A phenylalanine on a loop of the target, an HNH nuclease domain-containing protein, is the most distinctive residue of this site. Around it lie other loop residues, mostly hydrophobic, and helical stretches that contribute glutamines, a methionine and a histidine. The binder is a nanobody.

Target sequence: MNNRKKRDNKLYSVTRKQAYERDNGQCVICGYRAEQCHHIVFRSQGGLSDLRNLACLCMQCHNQAHGVFAKEIRKHLLEEIEKRTDEYEKMQN

Starting nanobody: QLQLVESGGGLVQAGGSMRLSCAASRNIANDQVGWHRQAPGKQRELVAKIYVFFTYYADSVKGRFTISRDNTKNTVYLQMNSLKVEDTAVYYCAATDYRTFEEYWGQGTQVTVSS

Co-folded model of the target and the binder:
């Protein structure tokens, strides 16, 4: 595991918890119970674990993020997570 | 244990319009629902799909077909405009249960486009 992956894994251990807090443990798309923390820009495509690249999703929505709806879901998540993270950071002040 | 019933098919002239309906036996707001078609001698192909508020269309129907949903009626629609003879097929509604991932299919409805 190279140093970039090690640093990102450490970041993820913190931001994963922040994403669940920001998203109230619910899927950002459908509101069902979150089952995983999704990287909006995939790790395989160079996506990192910054909070603004994370969205809580249920299994169904996560699966659809890798299917025929992938582009539409990515666009939606980027817009939604930007708004949610702005609000979350205001509350931290 | 999801039942799907298609309706609205029939005969239409090329250039015409038709709307298909897929009525579900329960709420399908969180299910992925799609329309597939099978022309004589061809394999079944995905035409359009809706999931939550996301939509997908096959290239052959983009700009002509619109998938939509009315959750108060548990119904998914396919609005087909500018119909071509090549659109002639049996159209099937299919849904994937969001909890179990089981796939359910309707019986199909015939769409025939005459020139």
């Amino acid at each position: 595991m190279n140093n970039r992956k090690k640093r990102d894994n450490k970041l993820y251990s913190v931001t994963r918890k922040q994403a669940y807090e920001r998203d109230n443990g619910q899927c950002v798309i459908c509101g069902y119970r979150a089952e995983q923390c999704h990287h909006i820009v995939f790790r395989s495509q160079g996506g990192l674990s910054d909070l603004r690249n994370l969205a809580c999703l249920c299994m169904q929505c996560h699966n659809q993020a890798h299917g025929v709806f992938a582009k539409e879901i990515r666009k939606h998540l980027l817009e939604e997570i930007e708004k949610r993270t702005d609000e979350y950071e205001k509350m931290q002040n | 244990q999801l039942q799907l019933v298609e309706s609205g098919g029939g005969l239409v002239q090329a250039g015409g319009s038709m709307r298909l309906s897929c009525a579900a036996s329960r709420n399908i707001a969180n299910d992925q629902v799609g329309w597939h078609r099978q022309a004589p001698g061809k394999q079944r192909e995905l035409v359009a799909k809706i999931y939550v508020f996301f939509t997908y269309y096959a290239d052959s129907v983009k700009g002509r077909f619109t998938i939509s949903r009315d959750n108060t009626k548990n119904t998914v629609y396919l609005q087909m405009n500018s119909l071509k003879v090549e659109d002639t097929a049996v159209y099937y509604c299919a849904a994937t249960d969001y909890r179990t991932f089981e796939e359910y299919w309707g019986q199909g409805t015939q769409v025939t486009v005459s020139s």

Numbering runs sequentially along each chain and follows no antibody scheme. All structures and outcomes here are computed predictions, and none has been confirmed by experiment.

That phenylalanine is Phe69, and at the start the binder's CDR2 meets it with Lys49, Tyr51, Phe54 and Tyr56. Gln32 of CDR1 lies against target Gln64, while CDR3 reaches target Tyr32, Met59 and Gln60. Each variant makes one change to the working design, meaning the best nanobody so far, and is compared with it.

F53V, in CDR2, is predicted to bind more weakly than the starting design. The binder's Phe53 rests against target His76, and with valine there the nanobody cannot be placed reliably on the target. A short, branched side chain probably cannot reach the histidine as the ring does. Phe53 stays.

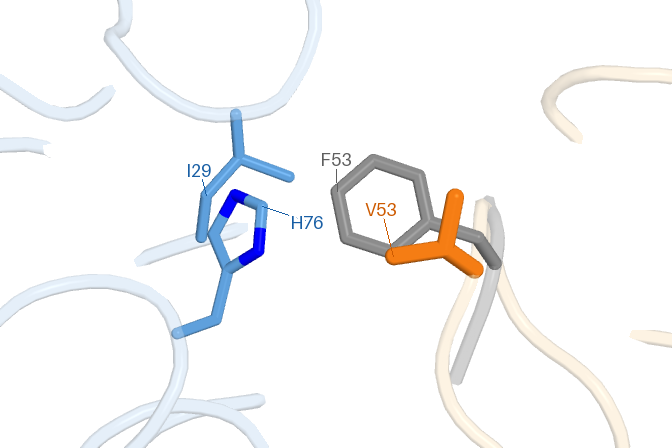
F53V, with the old side chain in gray, the new one in orange and target Ile29 and His76 in blue. The close-ups each come from a single predicted structure, whose polar contacts are dashed; the text counts only contacts that most of the models share.

Q32Y, in CDR1, underperforms in silico and is set aside. The binder's Gln32 lies along target Gln64, a polar helix residue. The tyrosine variant has no dependable bound arrangement to inspect, but a large, rigid ring may fit poorly in the space that the flexible amide occupies.

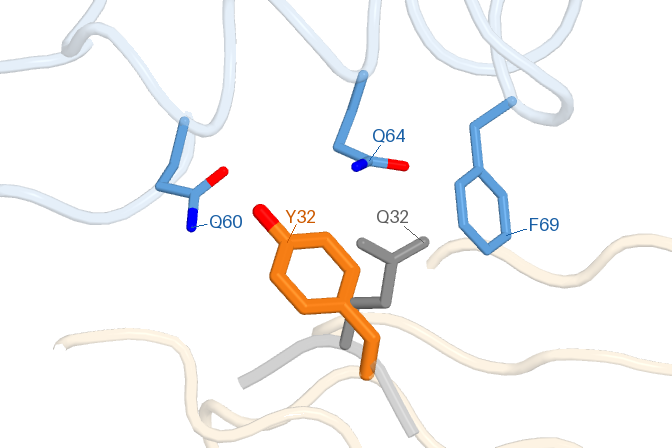
The binder's Q32Y change beside target Gln60, Gln64 and Phe69.

With I50L in CDR2, predicted binding is weaker, so isoleucine remains. The binder's Ile50 only grazes target Phe69, yet swapping it for its isomer leaves the docking uncertain. So slight a contact does not explain the result. Moving the branch point away from the backbone might disturb the way this residue supports its CDR2 neighbours.

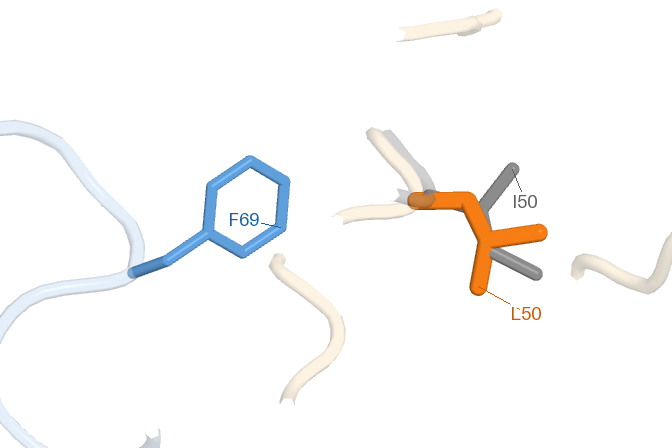
I50L laid onto the earlier design's pose, near target Phe69.

Y98R, in CDR3, comes out ahead in the prediction and becomes the working design. The binder's Tyr98 touches target Tyr32 and Gln60, and arginine keeps only the contact with Tyr32. Elsewhere, binder Gln32 gains a hydrogen bond to target Gln64. Arginine's long chain and flat, charged tip are well suited to lying against an aromatic ring, and its flexibility may let CDR1 settle more favorably. The benefit could come from either place.

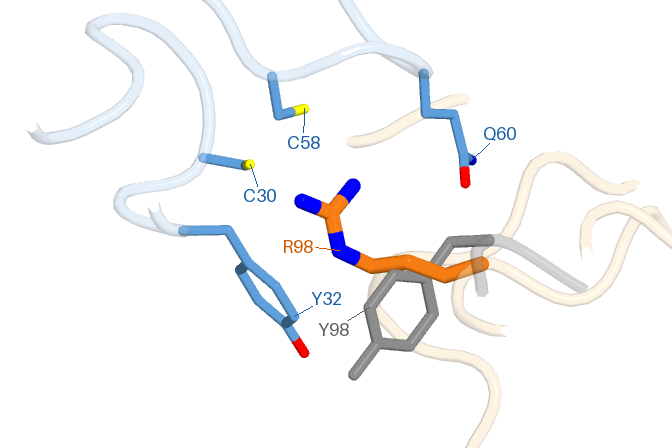
Y98R among target Cys30, Tyr32, Cys58 and Gln60.

Y56I scores far below the new working design and is dropped. The binder's Tyr56, in CDR2, covers Val68 and Phe69 on the target loop, whereas the isoleucine variant finds no convincing position on the target. Hydrophobic character alone seems insufficient here, and this patch probably calls for the reach and flat face of an aromatic ring.

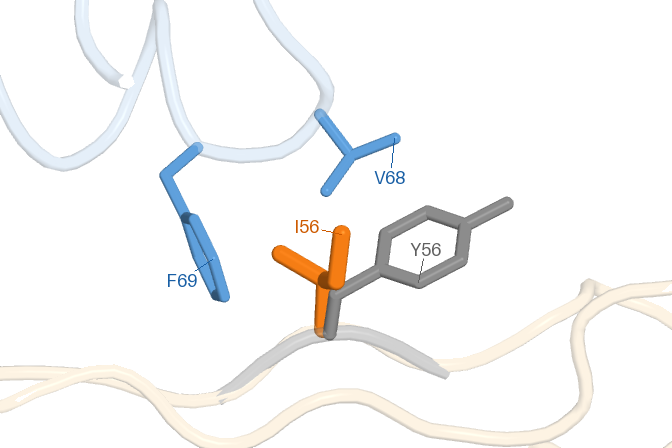
Y56I superimposed on the earlier design's pose, with target Val68 and Phe69.

Y51Q, also in CDR2, is predicted to bind much more weakly. The binder's Tyr51 spans the helical and loop parts of the site, contacting target Gln60, Cys61, Gln64 and Phe69 and forming a hydrogen bond to the Cys61 backbone. With glutamine the complex is poorly defined. An amide can make hydrogen bonds too, but it presumably cannot fill the space as the ring does. Tyrosine is retained.

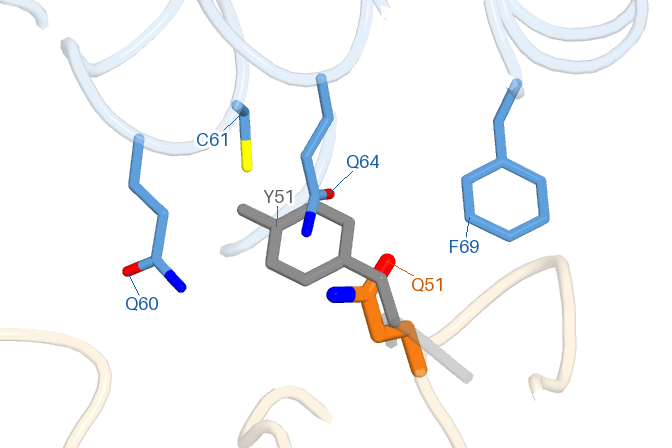
Y51Q with target Gln60, Cys61, Gln64 and Phe69.

I50V leaves predicted binding essentially unchanged and is not carried forward. Valine brushes target Phe69 as lightly as isoleucine does. Both residues branch at the beta carbon, while leucine, which scores lower, does not. This suggests that shape near the backbone matters more than size at this binder position.

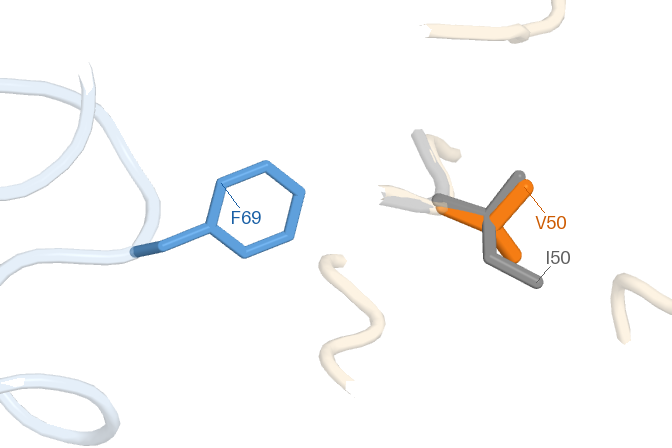
I50V next to target Phe69.

F54I comes out behind in the prediction, and the working design keeps its phenylalanine. In CDR2, Phe54 nestles among target Ile29 and Phe69 from the loops and Glu72, Ile73 and His76 from a helix. The isoleucine variant cannot be docked with any certainty. A broad ring can likely bridge these surfaces in a way that a smaller aliphatic group cannot.

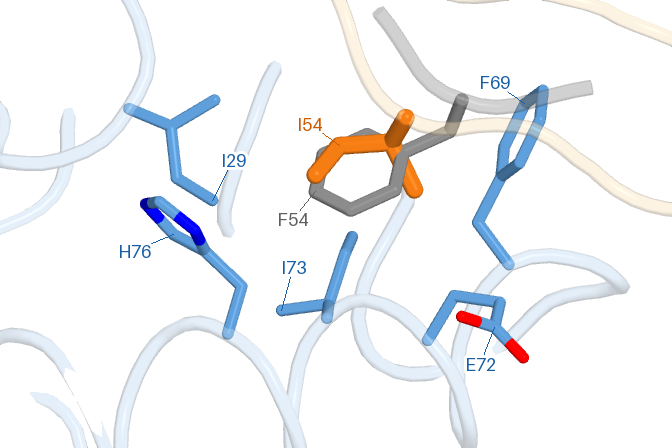
F54I amid target Ile29, Phe69, Glu72, Ile73 and His76.

F101A, in CDR3, scores about level with the working design, which stays as it is. The binder's Phe101 leans on target Met59 and Gln60, whereas alanine makes no lasting contact. A backbone hydrogen bond that links binder Asn30 to target Gln60 in the working design also disappears. These losses cost little, so the contacts appear dispensable, a reminder that touching the target is no proof of contributing much.

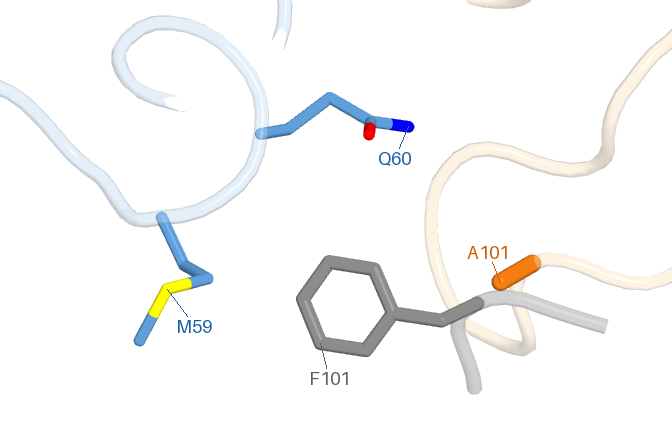
F101A opposite target Met59 and Gln60.

V52P underperforms by a wide margin in silico and is discarded. The binder's Val52 contacts target Ile29, and with proline no trustworthy binding mode emerges. Proline restricts the backbone and removes its amide hydrogen, so the damage plausibly extends to the shape of CDR2, shifting the aromatic residues on either side.

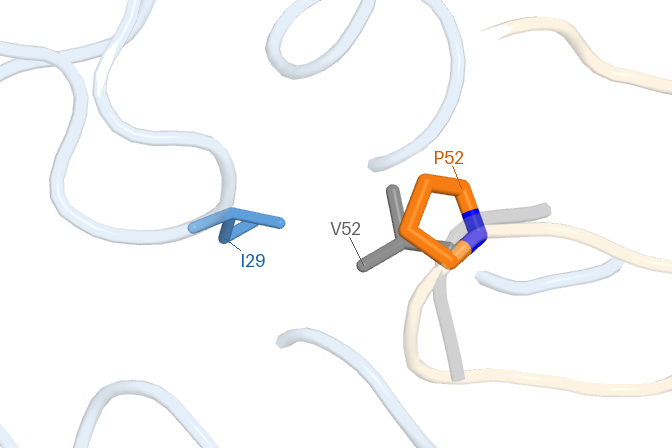
V52P placed on the earlier design's pose, beside target Ile29.

For Y51R, predicted binding is far weaker, and Tyr51 again stays. The tyrosine's fit against target Gln60, Cys61, Gln64 and Phe69, with its bond to the Cys61 backbone, gives way to an ill-defined complex. Arginine has ample length and hydrogen bond donors, but it brings a charge among uncharged residues. Taken with the glutamine result, this points to a need for the ring itself.

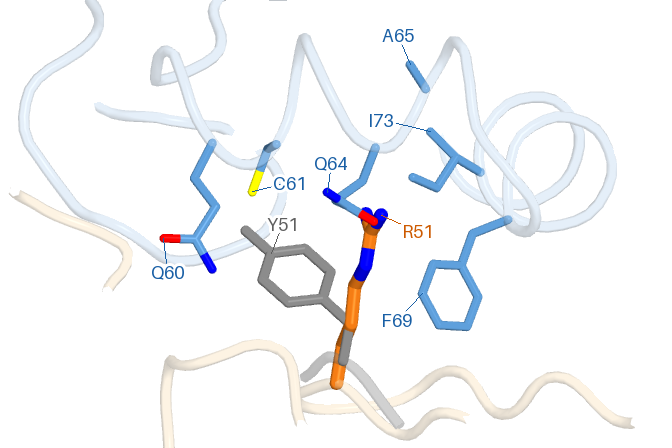
Y51R overlaid on the earlier design's pose, with target Gln60, Cys61, Gln64, Ala65, Phe69 and Ile73.

Q32D is predicted to bind more tightly and joins Y98R in the working design. The binder's Gln32 already forms a hydrogen bond to target Gln64, and aspartate does the same, while the backbone bond between binder Asn30 and target Gln60 is lost. The contacts alone therefore do not account for the gain. A compact, charged acceptor may simply be a better partner for the Gln64 amide, which would also fit the poorer showing of bulky tyrosine here.

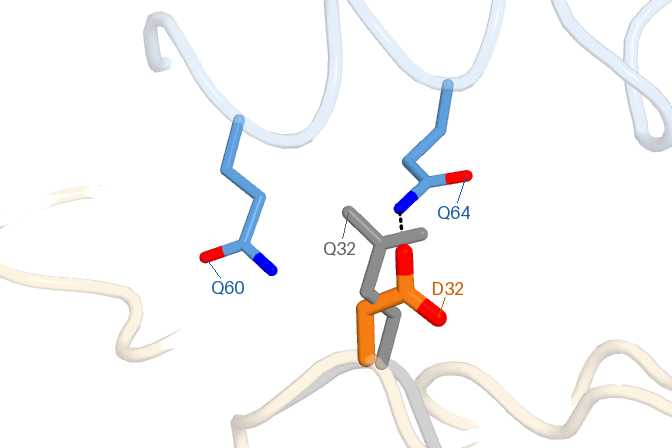
The binder's Q32D change facing target Gln60 and Gln64.

F53Q makes no appreciable difference in the prediction, so Phe53 is kept. Where the binder's ring lies against target His76, glutamine forms a hydrogen bond to it. Histidine is both aromatic and polar, and one kind of interaction apparently substitutes for the other.

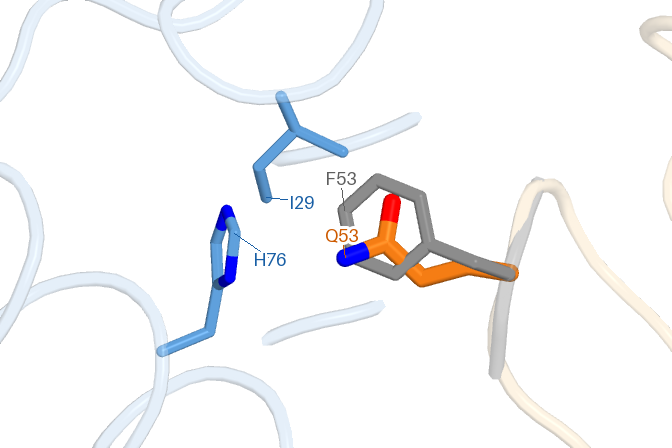
F53Q alongside target Ile29 and His76.

V52L outperforms the working design in silico and is carried forward. The binder's Val52 touches target Ile29, while the longer leucine meets the adjacent Cys30 instead. Binder Asp32 also settles against target Gln64, adding close contact to its hydrogen bond. Leucine probably fills this hydrophobic spot more fully, without the backbone constraint that proline imposes.

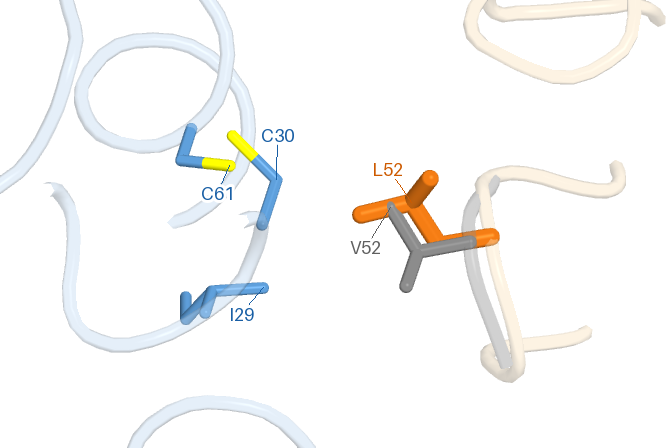
V52L near target Ile29, Cys30 and Cys61.

F53L scores below this updated design and is not adopted. The contact between binder Phe53 and target His76 is lost, and leucine finds no consistent partner. With valine also behind and glutamine level, the likely requirement is a side chain that engages the histidine, by either a ring or a hydrogen bond.

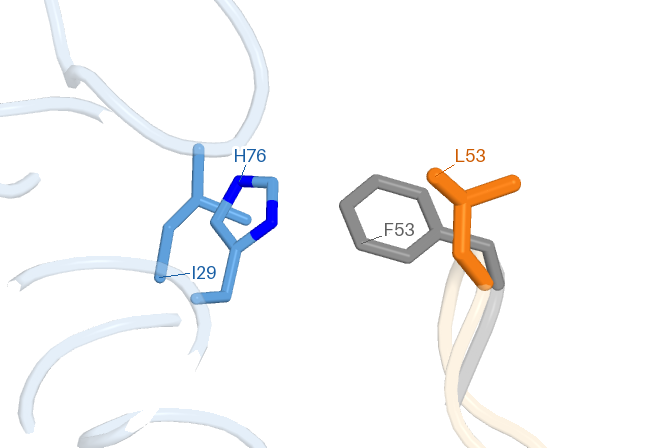
F53L with target Ile29 and His76.

Y51N comes out far behind in the prediction and is rejected. In the working design, Tyr51 still contacts target Gln60, Cys61, Gln64 and Phe69. Asparagine forms a hydrogen bond to Gln64 and touches Phe69, but gives up Gln60 and Cys61.

The rest of the interface rearranges too. Binder Phe53 leaves target His76 for Ile29 and Cys30, and binder Leu46 meets target Val68. Binder Asp32 no longer sits snugly against target Gln64, and binder Phe101 parts from target Met59. The nanobody seems to shift once the ring is gone, and the new contacts do not compensate.

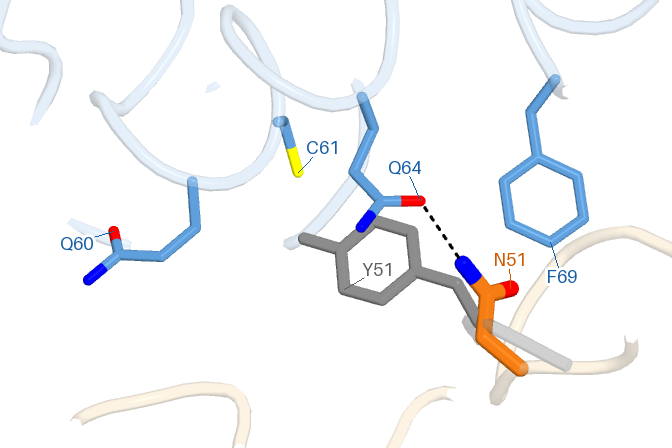
Y51N among target Gln60, Cys61, Gln64 and Phe69.

Y56P is predicted to bind far more weakly, leaving the working design unchanged. The binder's Tyr56 lies across target Val68 and Phe69, and the proline variant has no reliable placement. Backbone strain may contribute, but isoleucine is also very costly here, so loss of the aromatic side chain is the simpler reading.

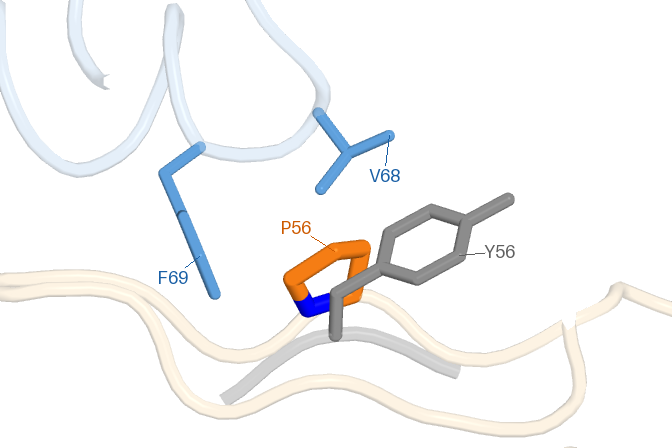
Y56P laid onto the earlier design's pose, by target Val68 and Phe69.

The best design overall combines Q32D, V52L and Y98R. It is predicted to bind far more tightly than the starting nanobody, and its interface is modelled with moderate confidence.

Final nanobody: QLQLVESGGGLVQAGGSMRLSCAASRNIANDDVGWHRQAPGKQRELVAKIYLFFTYYADSVKGRFTISRDNTKNTVYLQMNSLKVEDTAVYYCAATDRRTFEEYWGQGTQVTVSS

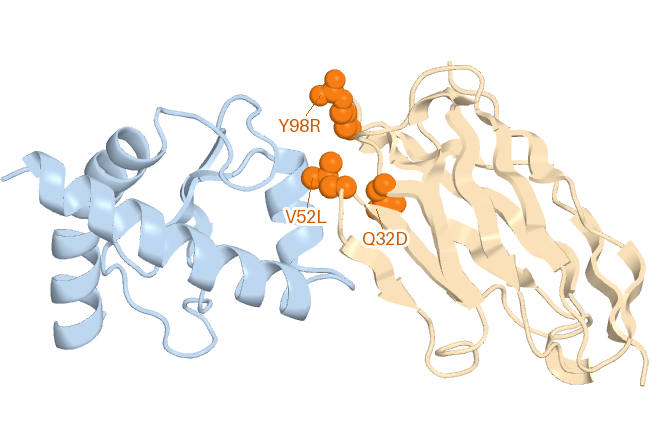
The whole final complex, with the target in pale blue, the binder in pale orange and the side chains that differ from the start as orange spheres.

Against this target, the predictions favor an aromatic CDR2 gathered around target Phe69. Binder Tyr51 links that residue to target Gln60, Cys61 and Gln64, binder Tyr56 covers it together with Val68, and binder Phe54 extends the patch to target Glu72, Ile73 and His76. Every replacement tried for these rings weakens predicted binding, most severely at the tyrosines. Binder Lys49 also touches Phe69, but its contribution is untested.

Around that core, the preferred binder residues are leucine at 52 to reach target Cys30, aspartate at 32 to accept a hydrogen bond from target Gln64, and arginine at 98. The arginine contacts target Tyr32 when introduced and Gln60 in the final design, so its advantage cannot be tied to one partner. Position 53 does best with a side chain that engages target His76, whether phenylalanine or glutamine. Position 50 accepts beta-branched isoleucine or valine, and position 101 can lose its ring at little predicted cost.

The changes to avoid in the binder, as far as these predictions go, are aliphatic stand-ins for the rings at 53, 54 and 56, non-aromatic polar or charged residues at 51, tyrosine at 32, leucine at 50, and proline at 52 or 56.